# Shaping a minibinder against a DUF7665 protein

The target is a DUF7665 domain-containing protein from Pseudomonadota.

Target sequence: MAAQVSPDELSLRADLASARFLSGQDRGRWRFNRLDWPFVFVGVFAPDGQEFVLRLDCKGFPTTAPTGGFWDLEGDCHLAAARWPSGGECMRLAFRPDWKNGHALYLPCDRESLVGHDAWPSQYPQLIWKPAKGISHYLEVVHDLLQGHDDVSAAA

Starting binder sequence: MISYEELQKLILSKLKGKFLKASIDDLFREAKRIAKENGYDPNSELVSDILWLVYAIYREVRKAASQ

Folding the sequences together gives this model.
């Protein structure tokens, strides 16, 4: 029996080969790990070089936003709360280990976090998920917020 | 106590001119300080929504400056 790759998976695979995604890798912002449909695993780099791996559930891609959180590659499980990015206001805002049991990031572009936040699409149209922005939109938001990790030297 | 809309405008006013110079964490810290000074819980959903607006502006301003 021949395996069938869904249109949604084909769309994600095309996105992962796109100039925007590859440029982010070339600039050291993120690094593709693997695709285990509907999950894609992408490491995102903090300024100190630390890699935080996202596991994103891309079912319905690109029409439906991805949702996911930080992943422990070695343990093949959700990243323990103590190992999440921390120490800055960006991280307190967006990287909440107790939000959805750590299975979703608190982001306007995250499918699960949009539930219950009906005002977000009108308040932050530039941050919400739109199919044309692709997976790199989600990754750029995470990467931007991780840059605050290094800037915590001015905190308290 | 000022309204939520007035708080939002006050915060954006105080941050004007800082979006290219300050880190996003510094902007968030200042926004939370202003909210607290005006009687709002800086860790509330209301203030978190303002922080997302601050980030949205931060992103747009820096994108425009990098053309």
């Amino acid at each position: 029996m021949a395996a069938q790759v869904s249109p949604d998976e084909l769309s994600l695979r095309a996105d992962l080969a796109s100039a925007r995604f590859l440029s982010g890798q070339d600039r050291g912002r993120w690094r593709f790990n693997r695709l285990d449909w509907p999950f894609v695993f992408v490491g995102v780099f903090a300024p100190d070089g630390q890699e935080f791996v996202l596991r994103l559930d891309c079912k319905g891609f690109p029409t439906t936003a991805p949702t996911g959180g930080f992943w422990d590659l070695e343990g093949d499980c959700h990243l323990a709360a103590a190992r999440w990015p921390s120490g800055g206001e960006c991280m307190r805002l967006a990287f909440r280990p107790d939000w959805k049991n750590g299975h979703a990031l608190y982001l306007p572009c995250d499918r699960e976090s949009l539930v219950g936040h009906d005002a977000w699409p009108s308040q932050y149209p530039q941050l919400i998920w739109k199919p044309a922005k692709g997976i790199s939109h989600y990754l750029e938001v995470v990467h931007d917020l991780l840059q605050g990790h290094d800037d915590v030297s001015a905190a308290a | 106590m000022i309204s939520y809309e007035e708080l939002q405008k006050l915060i954006l006013s105080k941050l004007k001119g800082k979006f290219l110079k300050a880190s996003i964490d510094d902007l968030f810290r200042e926004a939370k300080r202003i909210a607290k000074e005006n009687g709002y819980d800086p860790n509330s959903e209301l203030v978190s929504d303002i922080l997302w607006l601050v980030y949205a502006i931060y992103r747009e301003v820096r994108k425009a400056a990098s053309q």

All structures and outcomes here are computed predictions, not measurements.

## Around target Gln126 and Cys90

Under Glu60→Arg, the predicted affinity of this binder moves downward. Glu60, on the binder's third helix, hydrogen bonds to target Gln126, whereas arginine only grazes that residue. The missing bond plausibly explains the drop, and the starting sequence remains the working design.

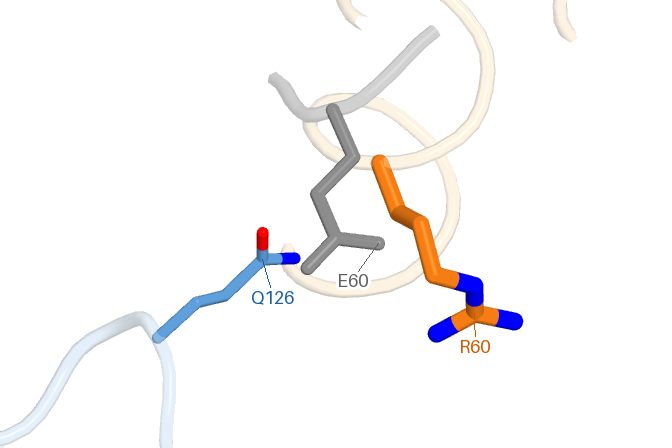
Glu60→Arg beside target Gln126, with the old side chain in gray, the new one in orange and the target in blue. In every panel, a dashed line is a polar contact in that particular model; only those that persist from model to model count as bonds in the text.

Should Ile24→Pro be made, recognition of the target is expected to improve. On the binder's second helix, Ile24 rests against target Cys90; proline keeps that contact and adds target His149. Its rigid ring may also steady the local backbone. Contacts shift elsewhere too, with binder Trp52 reaching target Leu127 and binder Tyr55 losing its hydrogen bond to target Asp144. Pro24 joins the working design.

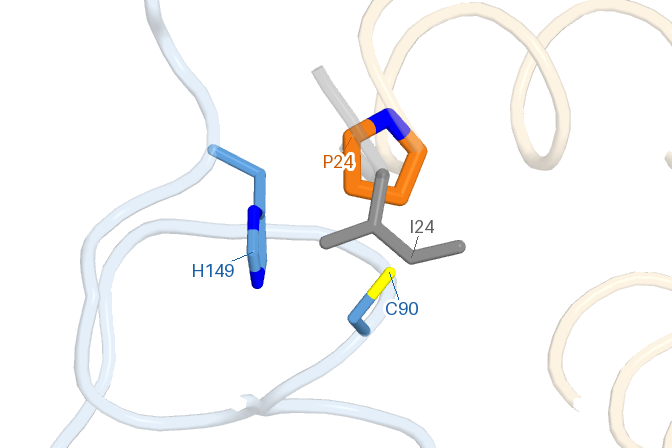
Ile24→Pro with target Cys90 and His149.

## The aromatic patch at target Tyr106, His117 and Trp120

Glu45→Gln is flagged as possibly neutral for predicted affinity. This third-helix position gives up its charge and trades a hydrogen bond to target His117 for simple packing against it. The two interactions appear to be of similar worth, and the working design keeps Glu45.

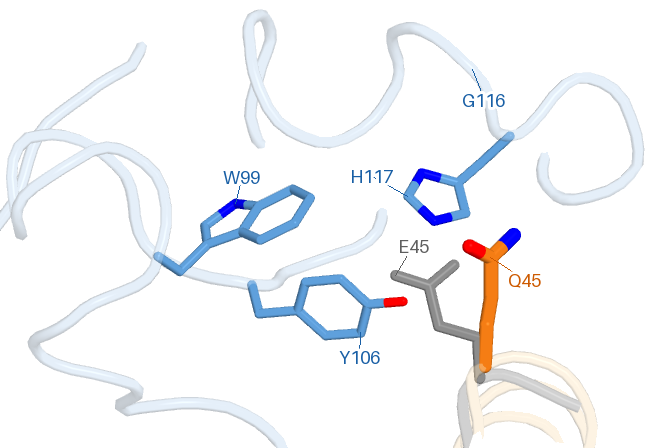
Glu45→Gln near target Trp99, Tyr106 and His117.

Asp49→Trp is likely an improvement in modelled binding. Asp49, a turn further along the helix, hydrogen bonds to target Trp120. Tryptophan instead lies against target Trp120 and His117 and hydrogen bonds to target Tyr106, while the backbone bond to target Tyr124 persists. A broad ring with a hydrogen bond donor seems well suited to these aromatic neighbors. Binder Glu45 also gains a salt bridge to target Arg96, and Trp49 is carried forward.

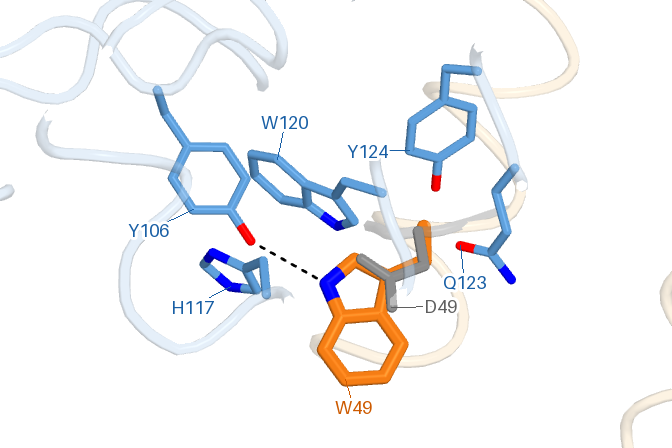
Asp49→Trp among target Tyr106, His117, Trp120 and Tyr124.

## The target helix bearing Glu89, Cys90 and Leu93

The likely effect of Phe28→Trp + Glu60→Gln is that predicted binding gets much weaker. In the working design, second-helix Phe28 sits against target Glu89, Cys90 and Leu93, and binder Glu60 touches target Gln126. The variant cannot be placed reliably on the target, so there are no new contacts to interpret. Tryptophan may be too bulky here, but the two changes cannot be separated. Neither is kept.

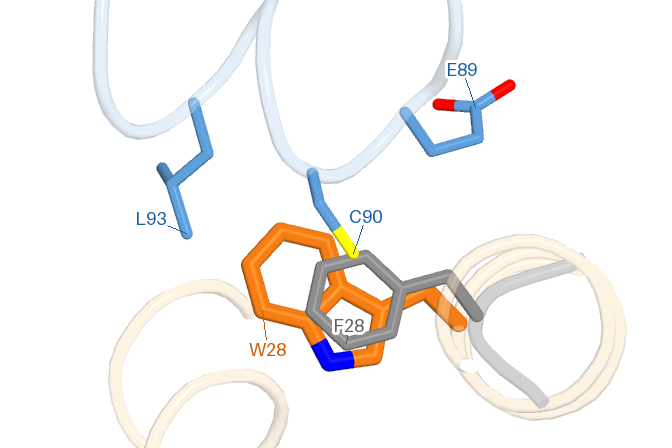
Phe28→Trp with target Glu89, Cys90 and Leu93.

Under Asp25→Phe, computed affinity moves sharply downward. Asp25, on the second helix, hydrogen bonds to the backbone of target Glu89 and Cys90. These residues begin a helix, where exposed backbone NH groups typically welcome an acceptor. Phenylalanine covers target Gly88, Glu89 and Gly148, but its ring cannot make those bonds, which probably accounts for the loss. Asp25 stays.

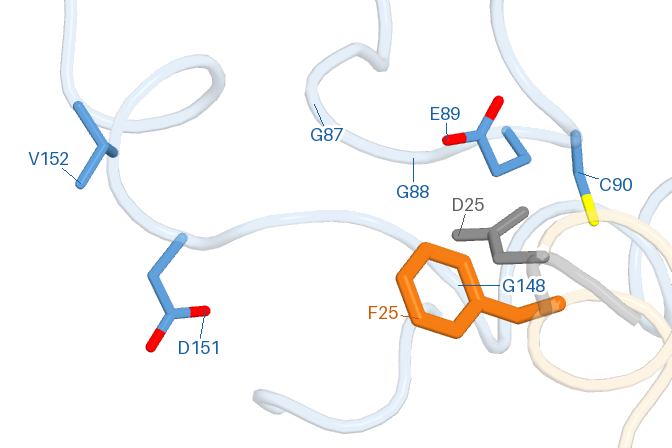
Asp25→Phe near target Gly88, Glu89, Cys90 and Gly148.

Should Trp52→Leu be made, recognition is predicted to continue essentially unaltered. From the third helix, Trp52 spans a largely hydrophobic target surface formed by Leu93, Ala94, Tyr106, Leu107, Pro108, Tyr124 and Leu127. Leucine reaches only target Leu93, Trp120 and Tyr124. It may supply enough nonpolar surface, or new contacts may compensate, such as a hydrogen bond from binder Ser48 to target Arg96. The working design retains Trp52, though extensive contact evidently need not make a residue irreplaceable.

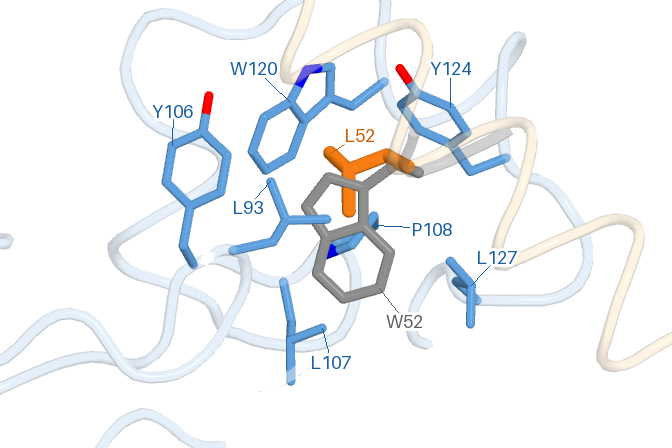
Trp52→Leu amid target Leu93, Leu107, Trp120, Tyr124 and Leu127.

Phe28→Arg raises a flag for a possible large loss of predicted affinity. The phenyl ring that lies against target Glu89, Cys90 and Leu93 becomes a flexible, charged chain, and no dependable binding arrangement emerges. Although target Glu89 might look like a partner for arginine, the position more probably needs nonpolar packing. Phe28 is retained.

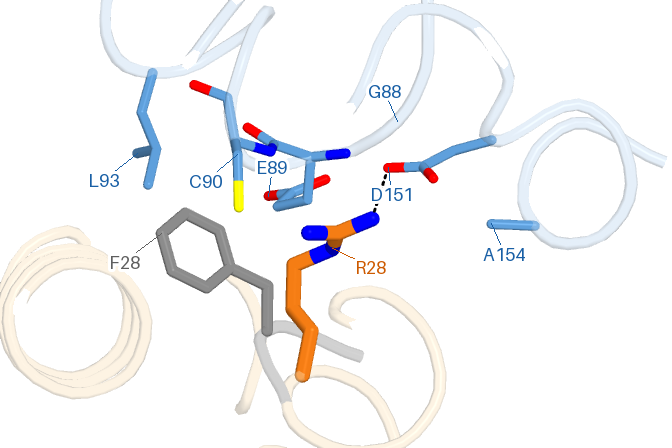
Phe28→Arg near target Glu89, Cys90 and Leu93.

Asp25→Gln + Ile57→Thr is likely a step forward for predicted binding. Gln25 keeps a hydrogen bond to the backbone of target Glu89 and gives up the one to Cys90, while bonding to target Asp150 and the backbone of target His149. A longer side chain that both donates and accepts hydrogen bonds may suit the gap between these segments.

On the third helix, Ile57 only brushes target Gln126, and threonine makes no lasting contact. The contacts therefore point toward Gln25, but neither change is tested alone. Both enter the working design.

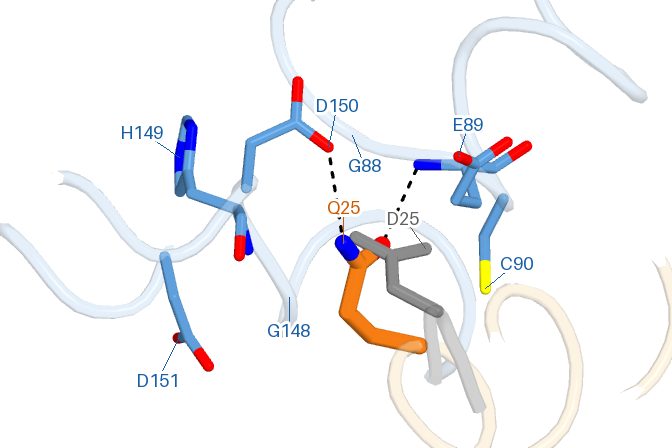
Asp25→Gln with target Glu89, Cys90, His149 and Asp150.

## The surface around target Leu127

The likely effect of Tyr55→Val is that modelled binding gets far weaker. In the working design, third-helix Tyr55 lies against target Leu127, Val141 and Asp144 and hydrogen bonds to Asp144. Valine keeps only the Leu127 contact. Its short reach and lack of a hydroxyl probably cost more than new packing by neighboring binder residues can repay. Tyr55 stays.

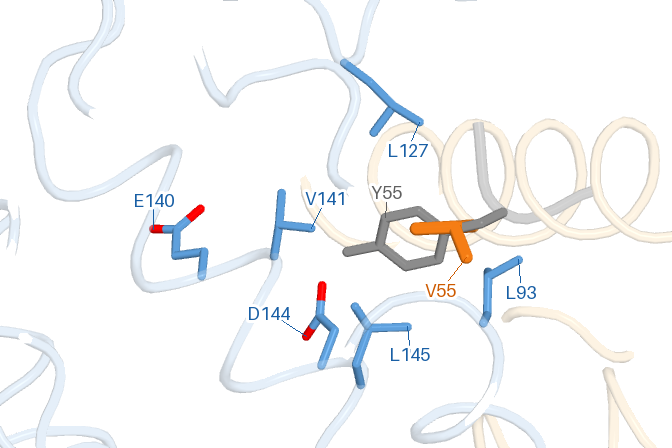
Tyr55→Val facing target Leu127, Val141 and Asp144.

Under Asp26→Tyr + Trp52→Phe, predicted affinity falls steeply. Position 26, on the second helix, has no stable contact with the target in either form. Phe52 keeps target Leu107, Leu127 and Leu145 and adds Cys90, but loses other partners of tryptophan, including target Leu93 and Tyr124. The whole binder shifts, and its Gln25 comes away from target Gly88 and Glu89. Since leucine is tolerated at position 52 in an earlier design, smaller size alone is a poor explanation, and either change could contribute. Both are dropped.

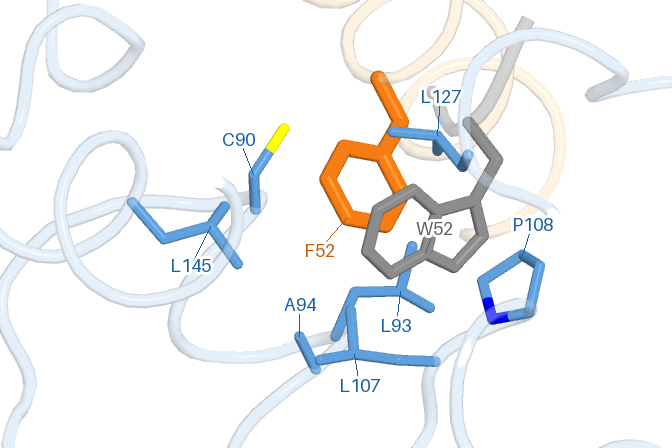
Trp52→Phe among target Cys90, Leu93, Leu107, Leu127 and Leu145.

## The target loops at Gly148 and Gln126

Should Pro24→Ile + Gln25→Asn be made, recognition is expected to deteriorate. Isoleucine sits more firmly on target Cys90 than proline now does. Asparagine bonds to the backbone of target Glu89 and Cys90 and still touches target Gly148, but lacks glutamine's bonds to target His149 and Asp150. The shorter reach may matter, as may undoing the earlier gain from proline. The working design is unchanged.

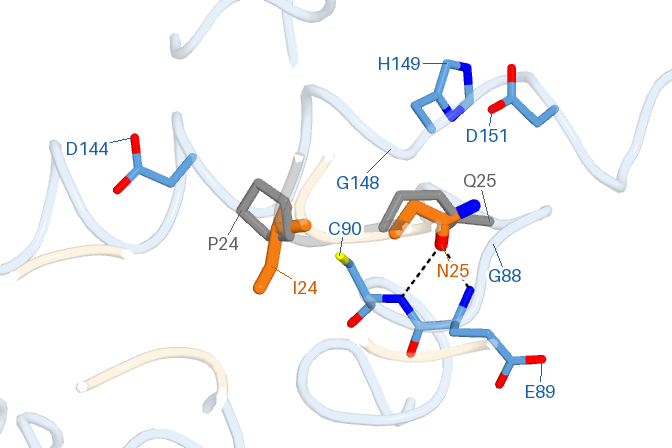
Pro24→Ile + Gln25→Asn with target Glu89, Cys90, Gly148 and His149.

Ala56→Val is flagged for a possible large drop in computed affinity. Ala56, on the third helix, fits against target Tyr124 and Leu127. Valine keeps both and adds target Gln126, while binder Trp52 loses touch with target Tyr106. These contacts hardly explain so large an effect. Valine's branched side chain may crowd the site or favor the helix less, and Ala56 is kept.

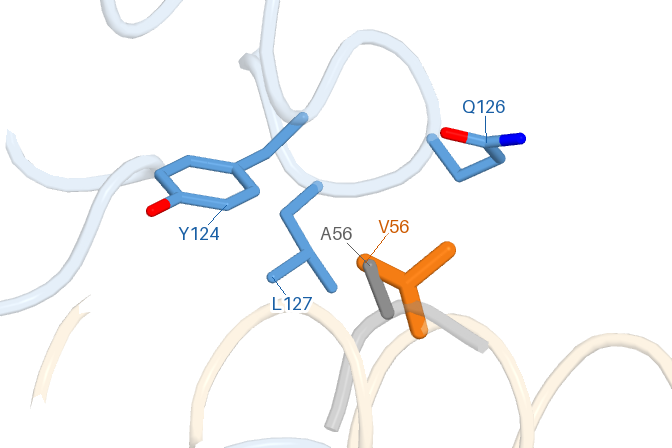
Ala56→Val beside target Tyr124, Gln126 and Leu127.

## Around target Asp144

Pro24→Thr is likely a major setback for predicted binding. Proline only skims target Cys90, whereas threonine adds a hydrogen bond to the backbone of target Asp144, so direct contacts do not account for the result. Proline fares better than both isoleucine and threonine, which suggests that its value lies in backbone shape or rigidity. It remains in the working design.

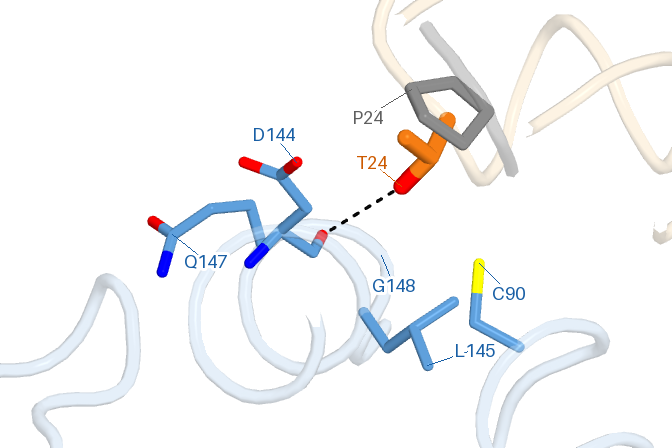
Pro24→Thr near target Cys90, Asp144 and Gly148.

The likely effect of Tyr58→Phe is that modelled binding gets neither stronger nor weaker. Either ring makes only glancing contact with target Asp144 from the third helix, so the hydroxyl appears to contribute little. The working design keeps Tyr58.

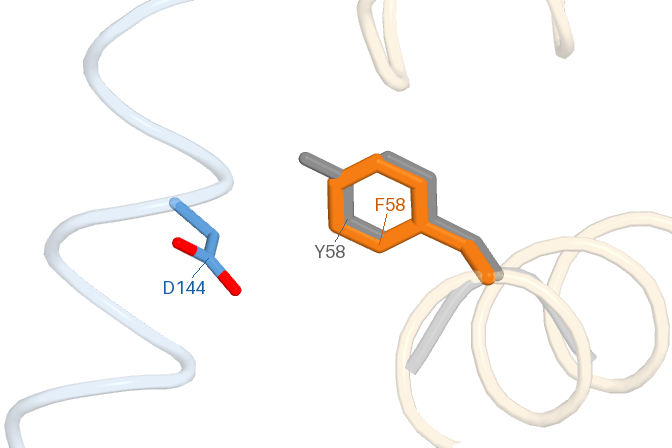
Tyr58→Phe beside target Asp144.

Under Trp52→Ile + Tyr55→Asn, expected affinity moves downward. Ile52 touches target Cys90, Leu127 and Leu145, leaving much of tryptophan's footprint behind. Asn55 still meets target Asp144 but loses tyrosine's hydrogen bond and its packing against target Leu127 and Val141.

The binder shifts, drawing its Gln25 off target Glu89, while binder Tyr4 bonds to target Tyr124 and binder Gln8 to the backbone of target Gln123. Reduced hydrophobic packing is a plausible cause of the loss, perhaps softened by these new bonds, but neither change can be singled out. Neither is adopted.

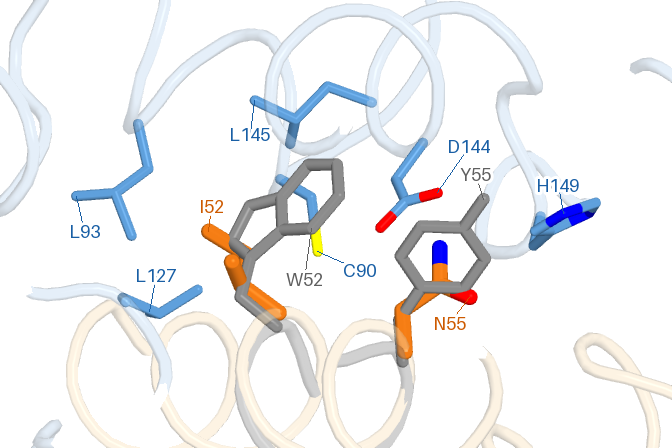
Trp52→Ile + Tyr55→Asn, with the old binder overlaid on the new pose, near target Cys90, Leu127, Asp144 and Leu145.

## The interface as a whole

The best design carries Ile24→Pro + Asp25→Gln + Asp49→Trp + Ile57→Thr. It is predicted to bind far better than the starting binder, and its interface is modelled with confidence.

Final binder sequence: MISYEELQKLILSKLKGKFLKASPQDLFREAKRIAKENGYDPNSELVSWILWLVYATYREVRKAASQ

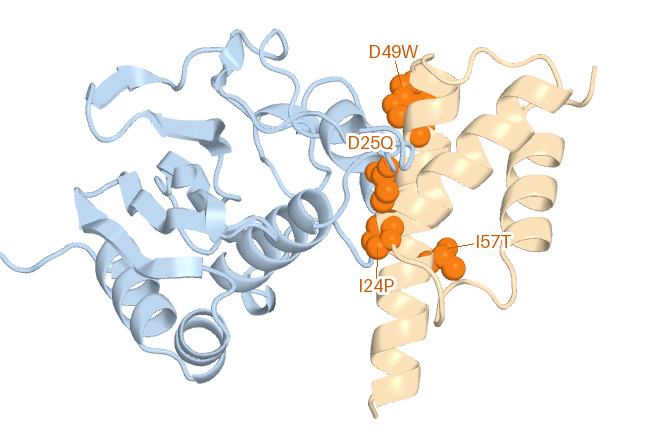
The final complex, with the target in pale blue, the binder in pale orange and the side chains that differ from the start as orange spheres.

On the binder's second helix, the predictions favor proline at 24, a polar side chain at 25 that bonds to the backbone of target Glu89, and phenylalanine at 28 against target Cys90 and Leu93. Glutamine at 25 also reaches target His149 and Asp150, although its apparent benefit is seen only together with Thr57.

On the third helix, they favor tryptophan at 49 for the aromatic patch, a hydrophobic residue at 52 that reaches target Leu93 and Tyr124, as tryptophan and leucine do, tyrosine at 55 against target Asp144, and a small alanine at 56. Salt bridges from binder Lys32 to target Glu89 and from binder Arg59 to target Glu140 appear in the model, but their worth is untested. Binder positions 45 and 58 tolerate the conservative changes tried.

The predictions disfavor threonine at binder position 24, a nonpolar ring at 25, arginine at 28 or 60, and valine at 55 or 56. They also disfavor the paired changes that shift the binder and pull its Gln25 away from target Glu89.